The target was a tail fiber assembly protein from Pseudomonadota.

Target sequence: MKTYARIENGRVAEIITSMVYEVDAPVPPQGEQTPVDWPTFKAGDEVPIDRRFIPELVATLVDVTGLAVKEGDAYSGGKFSTYIPPAPSPAEILARNTSTRDTLLGIATARIAPLQDAADLGVATSAESSALTSWKQYRVAVNRADLTQAPPAWPSQPA

Starting binder sequence: SEEVEEIALRLIEGHKEKGIKSIDSFEAEAKKVLKDVTDLSDDQIEKAARLISGQLFADVSSIEEEDLLSFFKIVVEPILEEVR

Predicted structure:
Amino acid sequence: MKTYARIENGRVAEIITSMVYEVDAPVPPQGEQTPVDWPTFKAGDEVPIDRRFIPELVATLVDVTGLAVKEGDAYSGGKFSTYIPPAPSPAEILARNTSTRDTLLGIATARIAPLQDAADLGVATSAESSALTSWKQYRVAVNRADLTQAPPAWPSQPA
Amino acid sequence: SEEVEEIALRLIEGHKEKGIKSIDSFEAEAKKVLKDVTDLSDDQIEKAARLISGQLFADVSSIEEEDLLSFFKIVVEPILEEVR
Repeated sequence: MKTYARIENGRVAEIITSMVYEVDAPVPPQGEQTPVDWPTFKAGDEVPIDRRFIPELVATLVDVTGLAVKEGDAYSGGKFSTYIPPAPSPAEILARNTSTRDTLLGIATARIAPLQDAADLGVATSAESSALTSWKQYRVAVNRADLTQAPPAWPSQPA
Repeated sequence: SEEVEEIALRLIEGHKEKGIKSIDSFEAEAKKVLKDVTDLSDDQIEKAARLISGQLFADVSSIEEEDLLSFFKIVVEPILEEVR
């Protein structure tokens, strides 16, 4: 029983396991009107790979019978390996961290606004005054984080 | 028969027109055709579709265009008799 890997763009896109015929082939019809080979197969026989797929697809398959190959593995130069994604560039790191910082600033701003209103109106509770200070300290630290690090040293978000 | 011919024509057309690439996809097409054209039970359709796909899928590309219909009819007819 054979196992195949379908290769797409240097990667294992699919693992194709064996298939068997479930019934015997039909008996050939009487007469000699058809000059084609009538295939014979028995229940339990493995279906050949070239009878399972069109030739173009068969050409993308590699026999991996008995190998520990899985979907997503890299395939190059006749060899399989675990795929390792490229490391992100400094520009990609900066872009991701900038997006994160802007999200955290937005969250902090939304938490601060009603607390600041209560303070401005002179009706803030002691819990609201403490939360206001904590969220302001958080927002300052988020804005100052070193965005070139992976990950930045993000401050702990207030409760 | 008329039933056998309609099945054969739909299978040939489905394979070529729908870009069928695998025996499993051809089997699924055969189930649809048998359901539309015949009064076979679901169990009969399952068996017939398996026999049809096992026998016919690989041969579509190797048989000359002018011979396809007659070859499909020759294969389909005894399969229908067997499942009934």

Binding was never measured; all structures and outcomes here are computed predictions.

## Mutant 1

The binder changes p.Leu51Tyr + p.Phe57Met + p.Phe71Tyr were predicted to be strongly deleterious, and the starting design remained the current lead. In helix 3, Leu51 had rested against target Val23 and Pro26, and Phe57 against target Arg51, Arg52 and Phe53. Phe71, in helix 4, had met target Thr34. The mutant could not be placed reliably, leaving its contacts and the responsible change unknown.

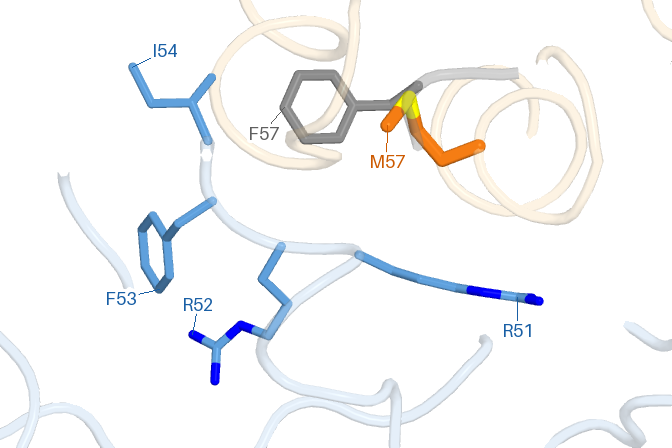
The p.Phe57Met change (old side chain gray, new orange) beside target Arg51, Arg52, Phe53 and Ile54 (blue). Dashes in these pictures mark polar contacts in a single prediction; the text follows the consensus of the predictions, so the two can differ.

## Mutant 2

With p.Arg50Lys + p.Val75Met + p.Pro78Ala, the modelled interaction got stronger, and this mutant became the current lead. Lys50 in helix 3 preserved the salt bridge to target Glu22 and also reached Val23. In helix 4, Met75 kept valine's contact with target Trp38 and added Pro39, while Ala78 met target Pro29 and Trp38 where proline had made no consistent contact. Removing proline may also have steadied the helix, although no change was tested alone.

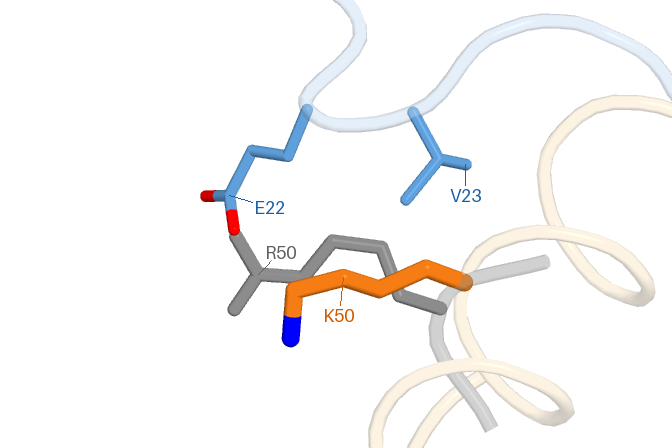
The p.Arg50Lys change with target Glu22 and Val23.

## Mutant 3

By the model, p.Lys21Trp + p.Lys50Arg made the binder far less likely to bind, and both were discarded. Loop residue Lys21 had lain against target Ile54, their backbones hydrogen bonded, while Lys50 had paired with target Glu22. No dependable complex emerged. Since the starting design had accommodated Arg50, the bulky tryptophan was the likelier cause.

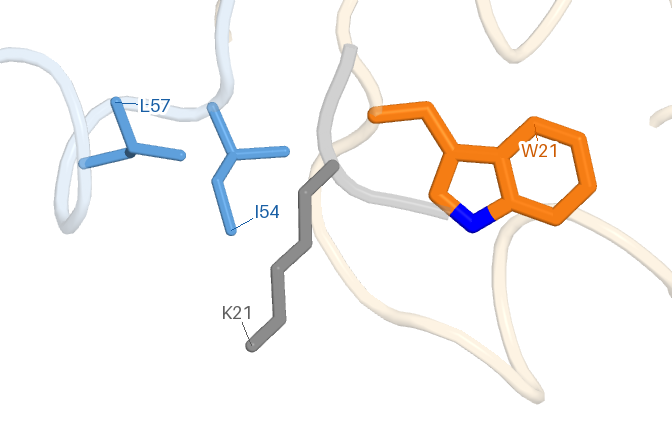
The p.Lys21Trp change, overlaid on the earlier design's pose, near target Ile54 and Leu57.

## Mutant 4

The pair p.Phe57Met + p.Glu77Asp was expected to hurt greatly and was not kept. Binder Phe57 had covered the target stretch from Arg51 to Ile54, whereas Glu77 in helix 4 had no lasting target contact. The mutant's position was uncertain. Flexible methionine probably substituted poorly for the flat ring, though aspartate could also have destabilized helix 4.

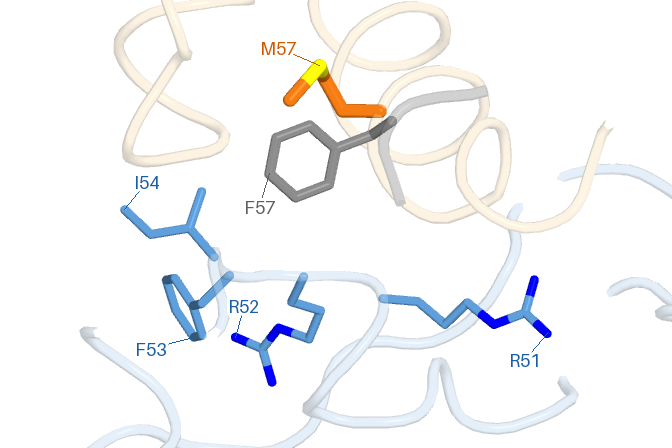
The p.Phe57Met change against target Arg51 through Ile54.

## Mutant 5

The modelled interaction got much weaker with p.Ile20Ser + p.Lys50Met, so the current lead stood. Ile20, in the binder loop, had only grazed target Ile54, and Lys50 had engaged target Glu22 and Val23. No reliable arrangement was found. Uncharged methionine cannot form the salt bridge, a plausible cost, but serine may also have deprived the loop of hydrophobic support.

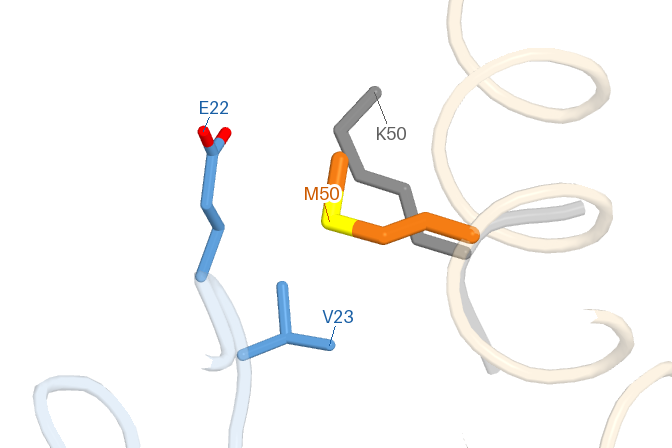
The p.Lys50Met change beside target Glu22 and Val23.

## Mutant 6

In helix 3, p.Leu51Tyr + p.Gly54Ile + p.Gln55Pro was predicted to be severely damaging and was dropped. Tyr51 retained leucine's contact with target Val23 but exchanged Ala25 for Pro26. Binder Ile54 reached target Tyr21, and binder Pro55 stayed against target Pro39, yet both positions lost their backbone hydrogen bonds to target Arg51. A branched side chain and a proline may have distorted the helix where it approached that arginine.

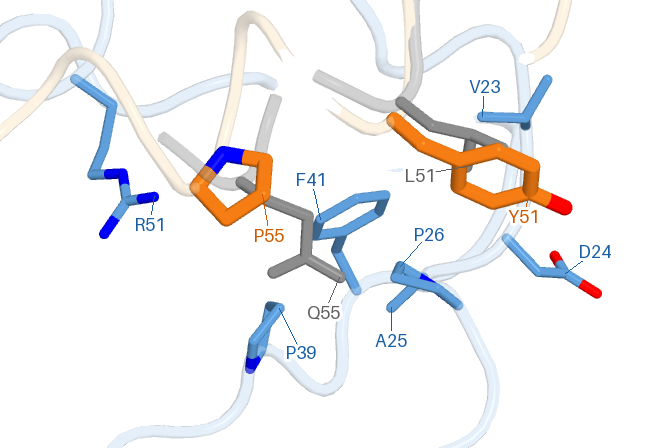
The p.Leu51Tyr + p.Gln55Pro changes among target Val23, Ala25, Pro26, Pro39 and Arg51.

## Mutant 7

The combination p.Gln55Asp + p.Phe71Tyr was predicted to be beneficial and was carried into the current lead. Like glutamine, Asp55 in helix 3 touched target Pro39 and hydrogen bonded through its backbone to target Arg51, but it also met Pro26 and Phe41. Tyr71 in helix 4 kept phenylalanine's contact with target Pro35. The shorter aspartate may have fitted more closely, but the two contributions were not separated.

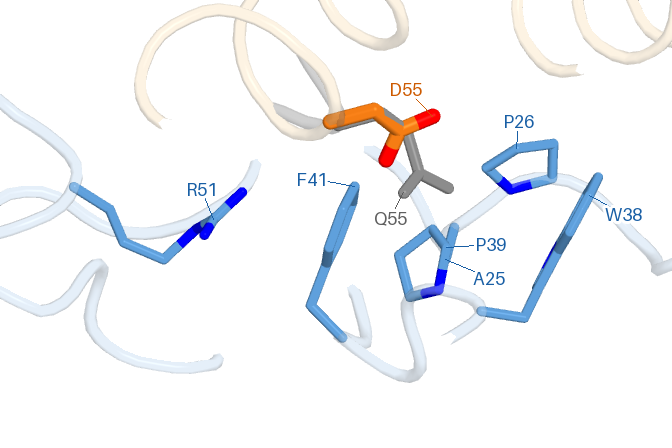
The p.Gln55Asp change with target Pro26, Trp38, Pro39, Phe41 and Arg51.

## Mutant 8

A binder carrying p.Ile23Phe + p.Phe57Tyr + p.Tyr71Gln was much less likely to bind, by the model, and was set aside. Ile23 in helix 2 had contacted target Met19 and Arg52, sharing a backbone hydrogen bond with the latter. Binder Phe57 had also met Arg52, and Tyr71 had leaned on target Pro35. Larger side chains may have crowded Arg52, but no trustworthy placement was available to confirm this.

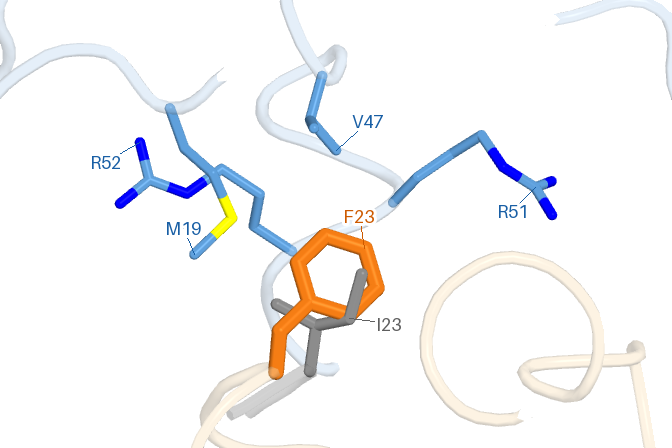
The p.Ile23Phe change, superimposed on the earlier design's pose, with target Met19, Val47, Arg51 and Arg52.

## Mutant 9

Together, p.Ser22Ile + p.Lys50Ser + p.Leu51Thr were expected to hurt badly, and none was retained. Loop residue Ser22 had adjoined target Phe53, while Lys50 and Leu51 had spanned target Glu22, Val23 and Ala25. The new contacts could not be established. The shorter helix 3 side chains presumably sacrificed the salt bridge and some hydrophobic contact, although the loop change may have contributed.

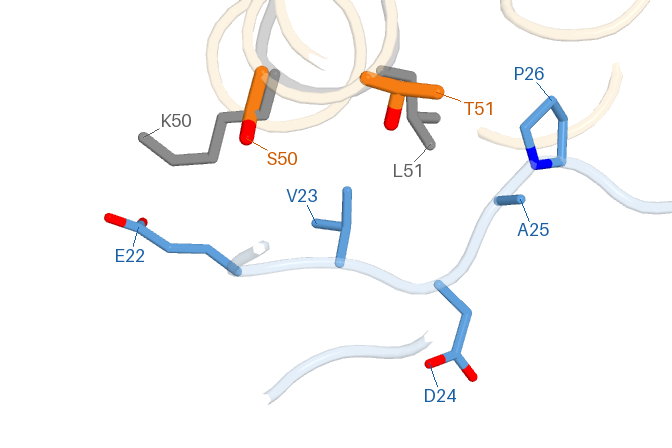
The p.Lys50Ser + p.Leu51Thr changes, overlaid on the earlier design's pose, along target Glu22 through Pro26.

## Mutant 10

With p.Gly54Val + p.Asp55Tyr + p.Ile74Phe, the modelled interaction got far weaker, leaving the current lead unchanged. Val54 touched target Tyr21 but lost glycine's backbone hydrogen bond to target Arg51. Tyr55 kept its own bond but left target Pro39. In helix 4, Phe74 added target Pro29, Thr34 and Pro35 to the existing Trp38 contact. Meanwhile, binder Lys50 and Leu51 separated from target Val23, and Leu51 from Ala25, suggesting that the added bulk displaced helix 3.

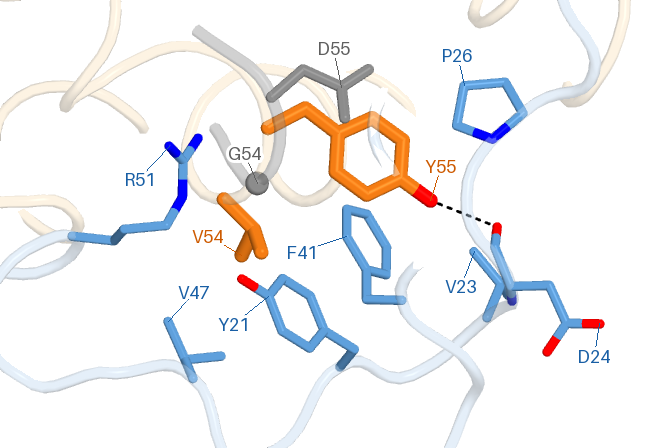
The p.Gly54Val + p.Asp55Tyr changes near target Tyr21, Val23, Pro26, Phe41 and Arg51.

## Mutant 11

The helix 3 changes p.Gly54Asp + p.Ser61Asp were predicted to be neutral and were not adopted. Asp54 preserved the backbone hydrogen bond to target Arg51 and gained Tyr21 and Phe41. Asp61 only brushed target Ile54 and Pro55, whereas serine had rested on Pro55. Binder Ile74 gained target Pro35, but Lys50, Leu51 and Asp55 lost target Val23, Ala25 and Pro39, respectively. These gains and losses may have cancelled out.

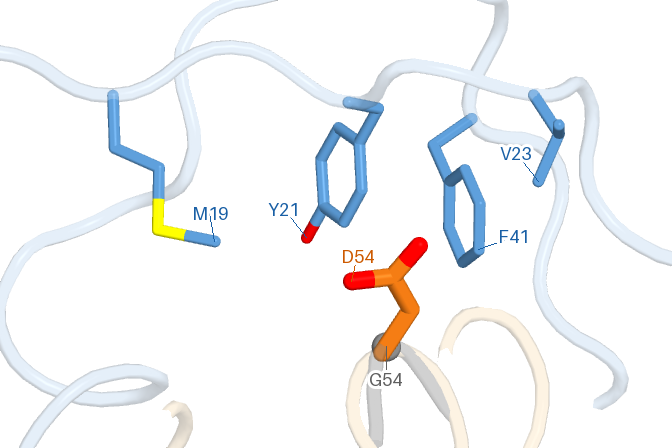
The p.Gly54Asp change beside target Met19, Tyr21, Val23 and Phe41.

## Mutant 12

Restoring starting residues through p.Lys50Arg + p.Asp55Gln + p.Met75Val was predicted to be tolerated without clear benefit, so the current lead was kept. Arg50 maintained the salt bridge to target Glu22. Gln55 traded target Phe41 for Trp38 and kept its backbone bond to Arg51. Val75 held target Trp38 but lost Pro39, and binder Tyr71 gained target Val36. This mutant differed from the start only by Tyr71 and Ala78, suggesting that this pair sufficed for much of the predicted improvement.

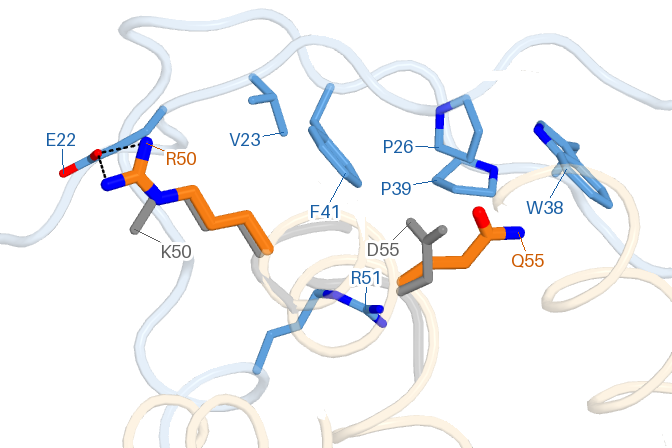
The p.Lys50Arg + p.Asp55Gln changes with target Glu22, Pro26, Trp38, Phe41 and Arg51.

## Mutant 13

The pair p.Lys50Phe + p.Phe57Leu was predicted to be highly deleterious and was discarded. It removed from helix 3 both the charge facing target Glu22 and the ring lying along target Arg51 to Ile54. The model could not settle on a bound arrangement, and either loss might have been responsible.

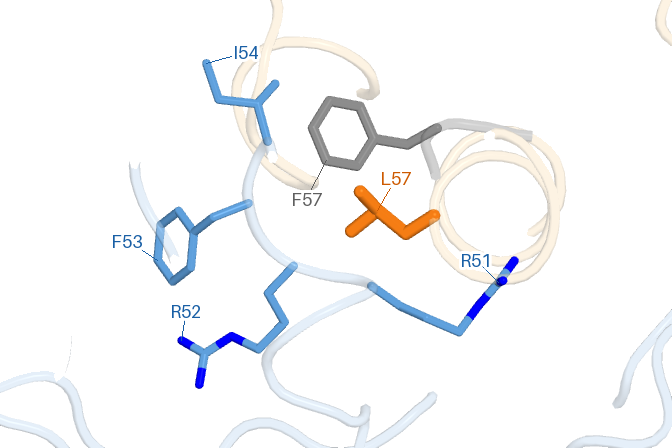
The p.Phe57Leu change, superimposed on the earlier design's pose, against target Arg51 through Ile54.

## Mutant 14

By the model, p.Asp55Glu + p.Phe57Arg + p.Met75Ile left the binder far less likely to bind, and the current lead stayed. Asp55 had contacted target Pro26, Pro39 and Phe41, and Met75 target Trp38 and Pro39. Arginine in place of Phe57 would bring positive charge beside target Arg51 and Arg52. Repulsion was therefore plausible, though the complex was too uncertain to show it.

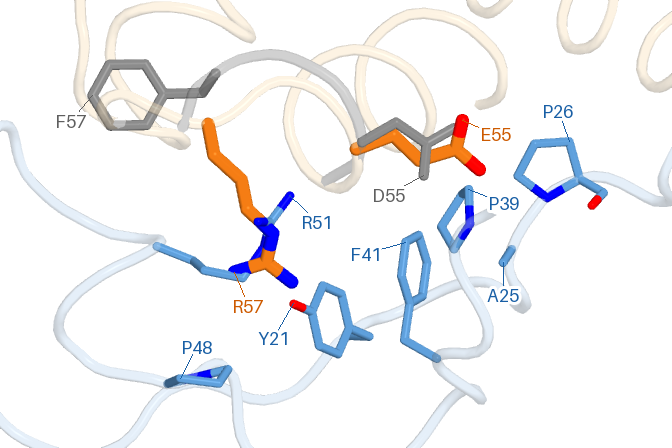
The p.Asp55Glu + p.Phe57Arg changes, overlaid on the earlier design's pose, near target Pro26, Pro39, Phe41 and Arg51.

## Mutant 15

The set p.Lys21Phe + p.Asp24Phe + p.Tyr71Ala was predicted to be very damaging and was not carried forward. Loop residue Lys21 had engaged target Ile54, Asp24 in helix 2 had skimmed target Met19, and Tyr71 had covered target Pro35. No reliable placement resulted. An aromatic residue may again have disturbed the loop, but the other changes could not be excluded.

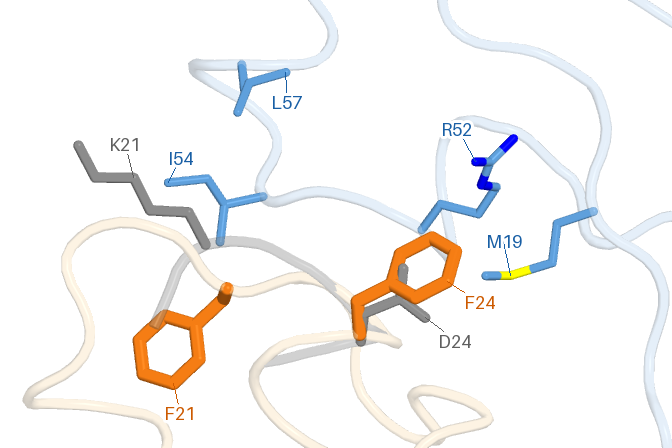
The p.Lys21Phe + p.Asp24Phe changes, placed on the earlier design's pose, with target Met19, Arg52, Ile54 and Leu57.

## Final design and target preferences

Mutant 7 was the best design overall and, by the model, far more likely to bind than the start. It carried p.Arg50Lys + p.Gln55Asp + p.Phe71Tyr + p.Val75Met + p.Pro78Ala.

Final binder sequence: SEEVEEIALRLIEGHKEKGIKSIDSFEAEAKKVLKDVTDLSDDQIEKAAKLISGDLFADVSSIEEEDLLSYFKIMVEAILEEVR

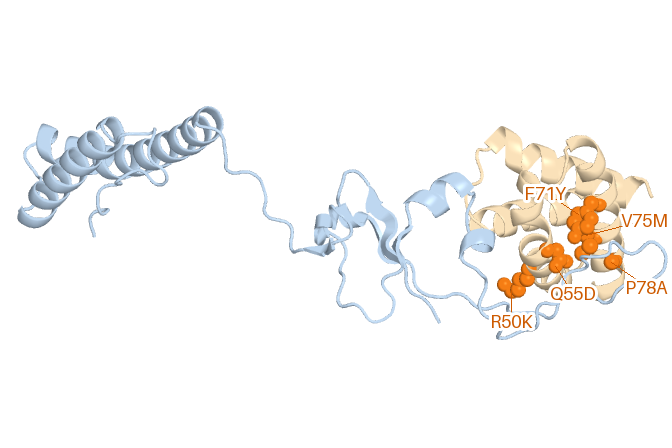
The final complex, with the target pale blue, the binder pale orange and side chains differing from the start as orange spheres.

The predictions favored a binder whose helix 3 lay close to target Arg51, offering backbone hydrogen bonds from positions 54 and 55 and a salt bridge from Asp59. Glycine or aspartate suited position 54, and aspartate or glutamine position 55. The better designs also kept lysine or arginine at 50 for target Glu22, leucine at 51 for target Val23, and phenylalanine at 57 for target Arg51 to Ile54. Binder Lys21 and Ile23 paired with the target backbone at Ile54 and Arg52. In helix 4, the predictions favored Tyr71 against target Pro35, with nonpolar Ile74, Ala78 and either methionine or valine at 75 around target Trp38.

The predictions disfavored replacing binder Phe57 or Leu51, removing the positive charge at 50, and introducing aromatics at 21, valine or isoleucine at 54, or proline at 55. Each was tested only alongside other changes, so these individual preferences remained inferences.